User: The target is a BppU N-terminal domain-containing protein from Acinetobacter: MNVNEYLIKTGNPFSLLFILRNGKTREPVEITDEMHFTSTIINNLGHVIAECEVVICDQVTKKGGVLFKVDQTVTKRWKAGTAVADIKLAINGQERNSGNYSFKIEKSIS

The starting design is an 82-residue minibinder: DLDLDLEPVVPVGQDVSRIEVRLVRPADDPDDSLFRFRFFNANGRELFSVTVPAAQAAAAYRSLEDDGAEIEVPLATLRFNQ

In silico complex, binder last:
């Protein structure tokens, strides 16, 4: 059982905000046009269940902010269970993958 | 090459009208106790939930007291590979 947990009910939009930070200073890092994020979500069997929509926040009001979203028409079809994802950042063609995060999916009754 | 991390935050958003907070796992060290925040819309539909340790729960509770359209609850930080 995960100590920290995010649980989403199926048929609701999935939305998760990340703040890009310098790992040493912990200060937010401005997201620029050279930076391209992608994210794929898989189930516990390794099947892809979503490719996230990526929305860069306004860097003046929320520096470093990037949203990863999955539309409710996609999450409506999700099975209950554990999902795992990472985030890939490409800067001028040089790619970096994040560590993984996981969340729980629970079937909506209504 | 910059050392970059991503800090996750769950955006509460303006669709949330009610939040329930509940102790779900006590611990010998109270700071390790787990609290669950459940987020509901105006019609009573549960949208999502987060479970966090007590220290994070206290910070999240204080942000819920602020007047605003959005409440963020932090999760674990992601580190990029070398």
């Amino acid at each position: 059982m995960n100590v920290n947990e995010y649980l989403i009910k199926t048929g609701n939009p999935f939305s998760l905000l990340f703040i890009l930070r310098n790992g040493k200073t912990r200060e937010p890092v401005e997201i620029t046009d050279e930076m391209h994020f992608t994210s794929t979500i898989i189930n516990n069997l390794g099947h892809v269940i979503a490719e996230c929509e990526v929305v860069i926040c306004d860097q003046v009001t929320k520096k470093g902010g990037v949203l990863f979203k999955v539309d409710q028409t996609v999450t409506k079809r999700w099975k209950a269970g554990t999902a795992v994802a990472d985030i890939k950042l490409a800067i001028n063609g040089q790619e970096r993958n994040s560590g993984n995060y996981s969340f729980k999916i629970e079937k909506s009754i209504s | 090459d910059l050392d970059l991390d991503l800090e996750p935050v769950v955006p509460v958003g303006q669709d949330v009208s009610r939040i329930e907070v509940r102790l779900v796992r006590p611990a010998d060290d109270p700071d390790d106790s787990l609290f669950r925040f459940r987020f509901f819309n105006a019609n009573g539909r549960e949208l999502f939930s987060v479970t966090v340790p007590a220290a994070q729960a206290a910070a999240a509770y204080r942000s819920l007291e602020d007047d605003g359209a959005e409440i963020e609850v932090p999760l674990a930080t992601l580190r990029f590979n070398q």

Where does it sit?

Model: It pairs with two target strands. Binder strand 1 runs along target L17 to R21, and strand 4 along target E5 and L7. Binder L4, L6, L78 and F80 cover a largely hydrophobic surface that includes target F18, L20, I87 and L89. All structures and effects on binding here are a model's predictions, not measurements.

User: The starting design is our incumbent, and the first step mutates it with P8M and E46D. P8 rests on target F18, while E46 touches target K9 and N12. Would the pair help or hurt the interaction?

Model: Help, by prediction, so both mutations carry forward. M8 keeps F18 and reaches target Y101, and D46 adds a salt bridge to K9. Fuller coverage of the aromatic patch or a better-placed charge could explain the gain.

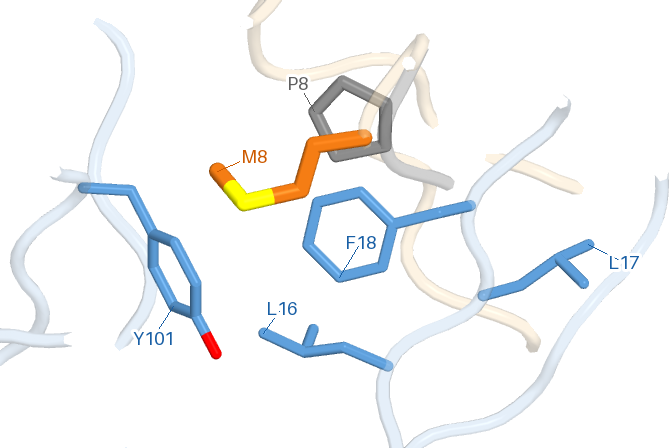
P8M is shown with the old side chain gray, the new one orange, and target L16, L17, F18 and Y101 blue. Throughout, dashed lines are the polar contacts of just the one model drawn; the discussion ignores those that don't recur across predictions.

User: Binder R45 hydrogen-bonds to target T10, N12 and S110, L47 contacts target K9 and N12, and F80 lies against target L89 and R96 to S98. Does an R45A, L47E, F80S variant bind less well than the incumbent?

Model: Yes, far less well in the model, which cannot place it reliably. Stripping hydrogen bonds and hydrophobic bulk from separate patches probably costs too much.

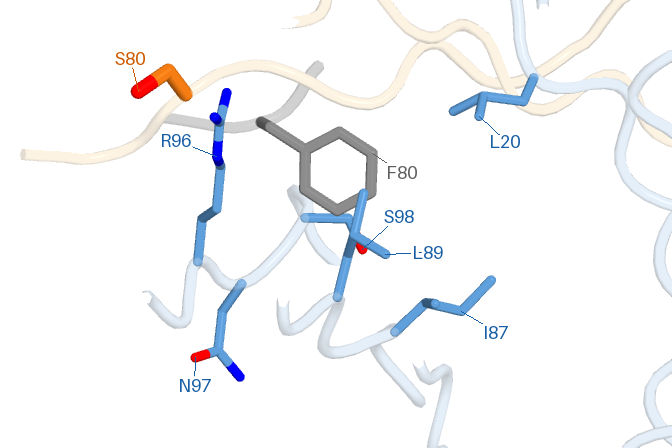
F80S is overlaid on the earlier pose, near target I87, L89 and R96.

User: L47 pairs its backbone with target K9 and leans on target N12. Would L47E alone bind better or worse than the incumbent?

Model: Far worse, as computed. E47 keeps a backbone hydrogen bond to N12 but loses the K9 pairing, and binder R45 lets go of target T10 and N12. Glutamate seems to unsettle this end of strand 4, which could also account for the previous result.

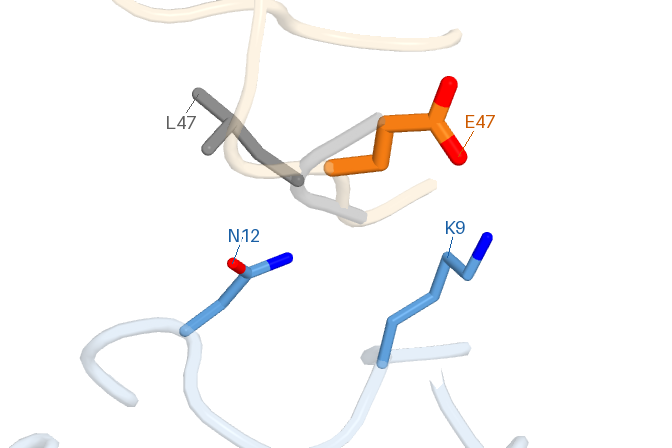
L47E appears beside target K9 and N12.

User: P74, in binder strand 5, only grazes target N4. Is the P74K variant worse at binding than the incumbent?

Model: No, it's predicted to be better, and P74K is kept. K74 makes a backbone hydrogen bond to N4. Proline restricts the chain and lacks an amide hydrogen, so removing it may matter more than adding a charge.

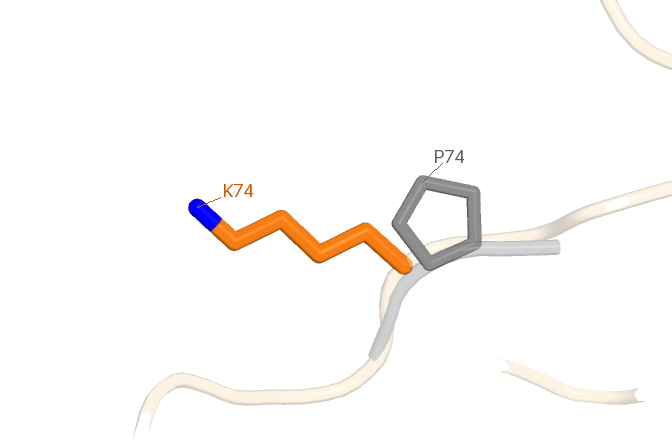
P74K is shown on its own.

User: Binder L2 hydrogen-bonds through its backbone to target R96, D3 pairs with target G23, and V10 nestles against target Y6 and L16. Would L2A, D3N and V10F help or hurt?

Model: Hurt, and badly, the model suggests. N3 keeps the backbone bond, but A2 hardly reaches R96 and F10 finds no stable partner. Binder L75 also loses target Y6. The ring may be too large for valine's space, though the mutations are not separated.

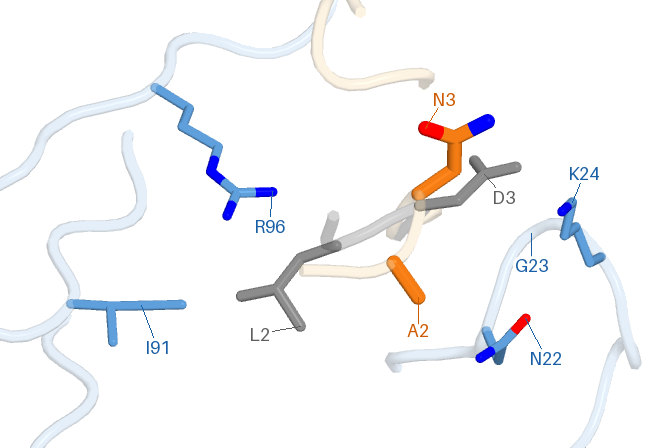
D3N and L2A are drawn with target G23, K24 and R96.

User: Binder L4 touches target L20 and V29, and L75 touches target N4 and Y6. Does the L4F, L75K variant bind less well than the incumbent?

Model: Yes, predicted binding falls sharply, and no dependable pose emerges. Crowding at position 4 or a charge at a hydrophobic contact could be responsible.

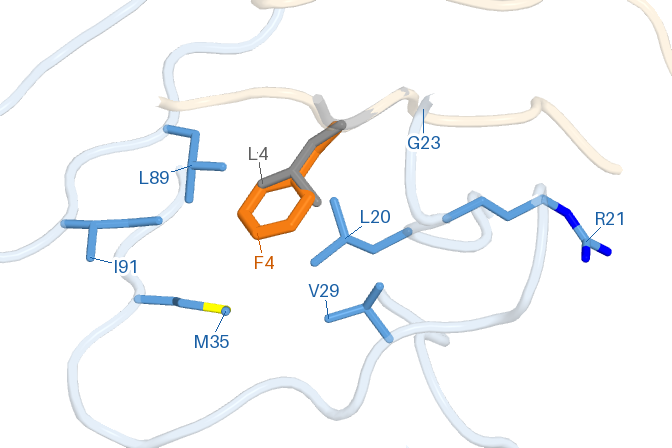
L4F sits among target L20, V29, L89 and I91.

User: D3 lies against target G23 and shares a backbone hydrogen bond with it. Would D3A bind better or worse?

Model: Neither; it is computed to be about the same, so the incumbent stays. A3 retains the hydrogen bond, suggesting that the aspartate side chain contributes little in this loop.

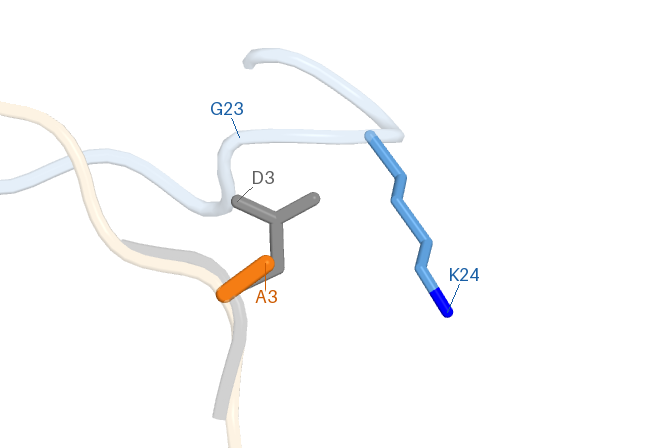
D3A is seen next to target G23 and K24.

User: Binder L6 meets target F18, L20 and I87, V50 brushes target E5 and Y6, and L75 rests on target N4 and Y6. Is an L6F, V50I, L75E variant worse at binding?

Model: Yes, far worse by prediction, with its placement uncertain. Again a strand 1 leucine grows while position 75 gains a charge, so overpacking and lost hydrophobic contact remain equally plausible.

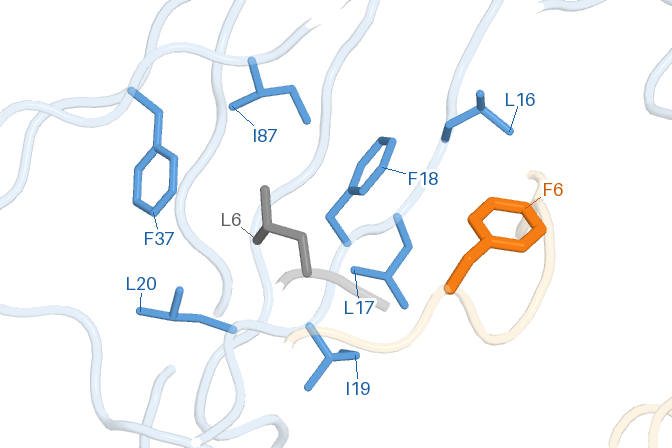
L6F is overlaid on the earlier pose, among target F18, L20 and I87.

User: M8 spans target F18 and Y101. Would reverting it with M8P help or hurt?

Model: It is expected to hurt. Proline keeps F18 but loses Y101. This isolates position 8 and supports a contribution from methionine in the first step, probably through its longer reach.

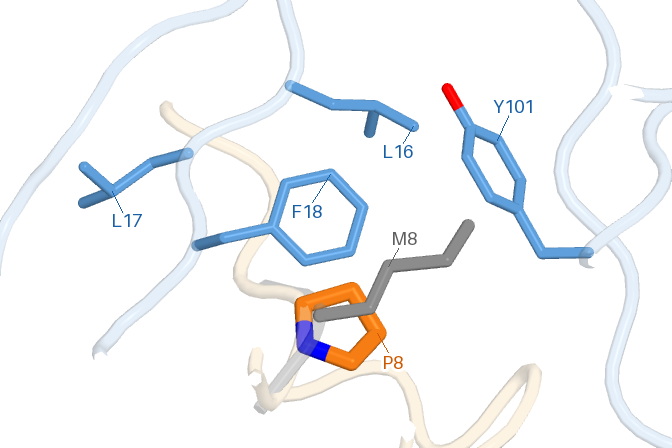
M8P is shown with target L16, F18 and Y101.

User: Next come M8F, at that same F18 and Y101 contact, and E72Q, where the glutamate forms a salt bridge with target K62. Does this variant bind less well than the incumbent?

Model: Yes, less well in the model. F8 keeps both aromatic partners and adds target L16, while Q72 loses the bridge and merely skims target L17. The lost charge pair may outweigh the added packing, or the rigid ring may fit less comfortably.

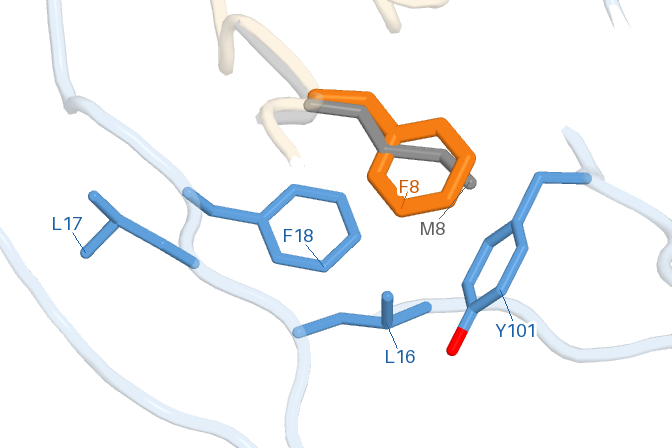
M8F faces target L16, F18 and Y101.

User: Binder R45 bonds to target T10 and N12, L47 to target K9 and N12, and F48 covers target Y6 and I8. Would R45Y, L47E and F48I together bind better or worse?

Model: Much worse, as modelled, with no trustworthy pose. L47E is very damaging alone, so this says little about the other two mutations, except that they do not rescue it.

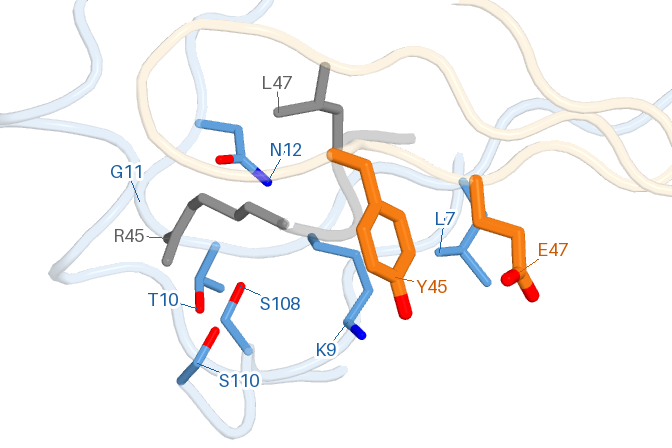
R45Y and L47E are overlaid on the earlier pose, near target K9, T10 and N12.

User: Binder E7 pairs with the backbone of target I19 and forms a salt bridge with target R21. F80 sits on target L89 and R96 to S98. Is the E7S, F80R variant worse at binding?

Model: Yes, it's predicted to be far worse, and the model settles on no clear arrangement. Serine cannot replace the salt bridge, and arginine would bring positive charge beside target R96. Either could explain the loss.

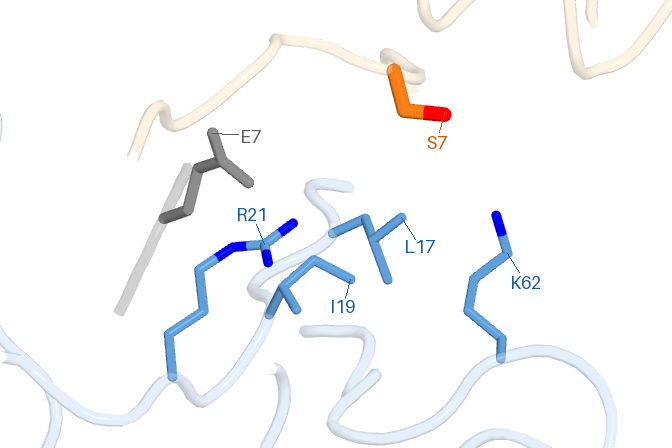
E7S is overlaid on the earlier pose, beside target I19, R21 and K62.

User: Binder D3 contacts target G23, V9 pairs with and touches target L17, and P11 lies over target S15 to L17. Would D3F, V9Y and P11L help or hurt?

Model: Help, according to the prediction, and all three join the incumbent. The backbone bonds persist, while F3 now leans on target K24, Y9 on target I19, and L11 on L17 alone. Larger side chains may cover this strand's surface better, but no single mutation can take the credit.

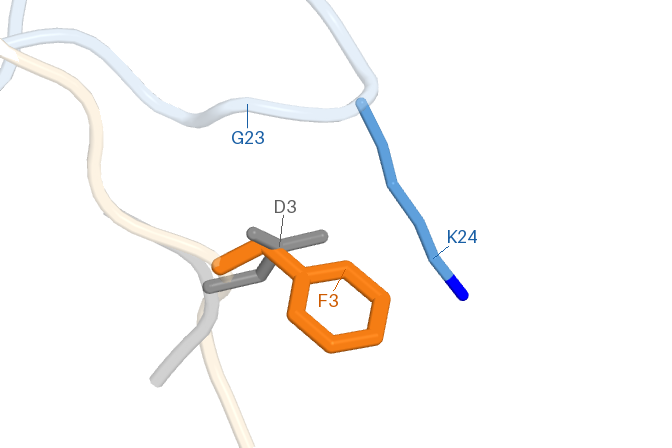
D3F is drawn beside target G23 and K24.

User: Binder L2 grazes target N22 and R96, and F3 contacts target G23 and K24. D5 pairs with the backbone of target R21 and forms a salt bridge with target R26. Does an L2I, F3L, D5E variant bind less well?

Model: No, just as well by prediction, and the incumbent stands. I2 stays peripheral, L3 keeps G23 but loses K24, and E5 preserves both interactions while also touching G23. These conservative swaps apparently retain what matters.

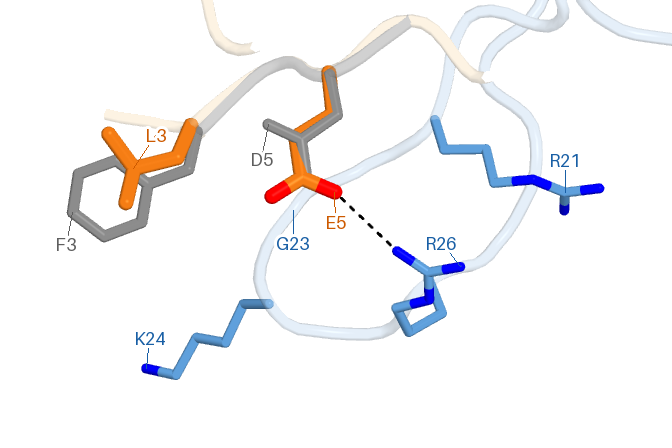
D5E and F3L appear with target R21, G23, K24 and R26.

User: Now D5E, at that R21 and R26 contact, comes with R36Q in strand 3, where the arginine scarcely reaches target L7 and E106. Would this bind better or worse?

Model: Neither; modelled binding is about the same, so neither is kept. E5 holds the R26 bridge, Q36 has no lasting contact, and binder R38 gains a salt bridge to target E106. Either acid seems to serve at position 5.

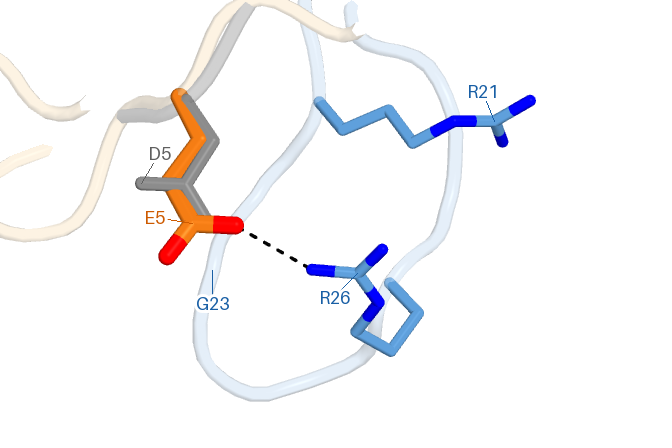
D5E is shown near target R21, G23 and R26.

User: D46 has a salt bridge to target K9 and a backbone bond to target N12, but sits near the like charge of target E106. Is D46F worse at binding than the incumbent?

Model: Yes, worse, as computed. F46 lies against target L7 and K9, but both polar links disappear, and binder R45 loses its bond to target T10. The new packing apparently cannot replace this loop's polar network.

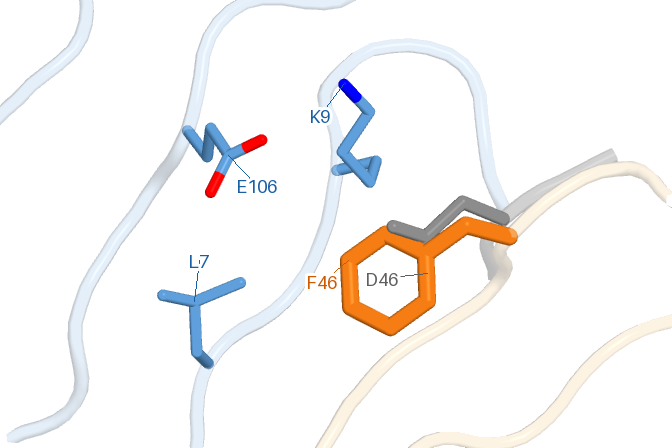
D46F is seen with target L7, K9 and E106.

User: Binder D5 engages target R21 and R26, and V10 fits against target Y6 and L16. Would D5I with V10Y help or hurt?

Model: The pair is predicted to hurt greatly. I5 keeps the backbone pairing but gives up the R26 salt bridge, while Y10 still touches both partners. The lost charge is one likely cause. Bulk at position 10 is another, although its contacts show no obvious defect.

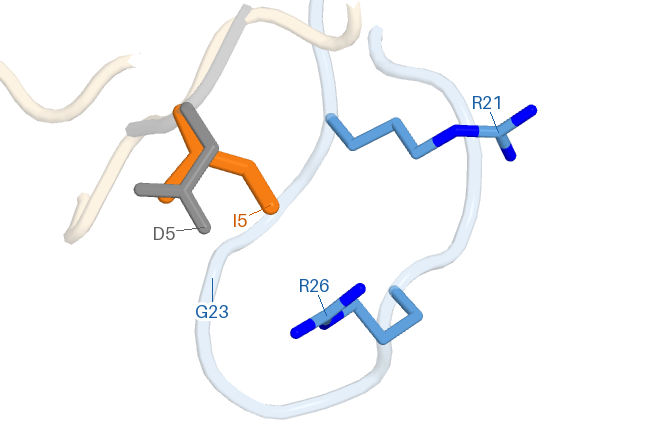
D5I lies beside target R21, G23 and R26.

User: Y9 pairs its backbone with target L17 and rests on target I19. Does Y9E bind less well than the incumbent?

Model: Yes, far less well in the model, and the pose moves. E9 now pairs with I19 and forms salt bridges with target R21 and R26, while binder F3 and D5 lose their backbone bonds to target G23 and R21. The arginines may draw the new acid along the strand, pulling it out of register.

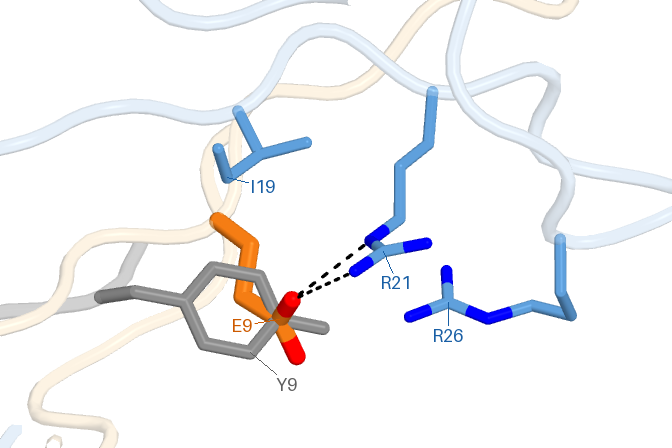
Y9E is shown with target I19, R21 and R26, with the old binder overlaid on the new pose.

User: Which design comes out best overall?

Model: The one carrying D3F, P8M, V9Y, P11L, E46D and P74K, predicted to bind far better than the start and with a confidently modelled interface: DLFLDLEMYVLVGQDVSRIEVRLVRPADDPDDSLFRFRFFNANGRDLFSVTVPAAQAAAAYRSLEDDGAEIEVKLATLRFNQ

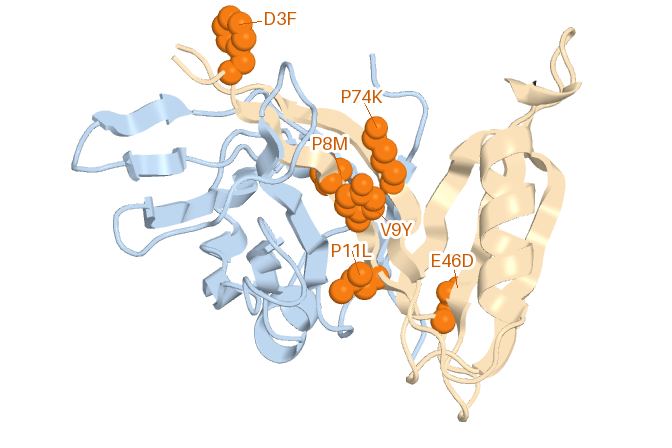
The whole final complex shows the target in pale blue, the binder in pale orange and the mutated side chains as orange spheres.

User: What does this target want from a binder?

Model: The predictions favor backbone pairing along both target strands, supported by well-fitted hydrophobic side chains. Single mutations give the clearest evidence on the binder: methionine at 8 to span target F18 and Y101, tyrosine over glutamate at 9, aspartate over phenylalanine at 46 facing target K9, leucine over glutamate at 47, and lysine over proline at 74, probably for its backbone.

Combined mutations suggest, less firmly, keeping leucines at binder 4, 6 and 75, a compact valine at 10 and phenylalanine at 80. They also favor acids at 5, 7 and 72, opposite target R26, R21 and K62. Binder position 3 tolerates varied side chains.

The predictions argue against glutamate at binder 9 or 47 and, more tentatively, against aromatic rings at 4, 6 or 10 and polar or charged replacements at 75 or 80. New salt bridges appear to be a poor trade if the strand pairing slips.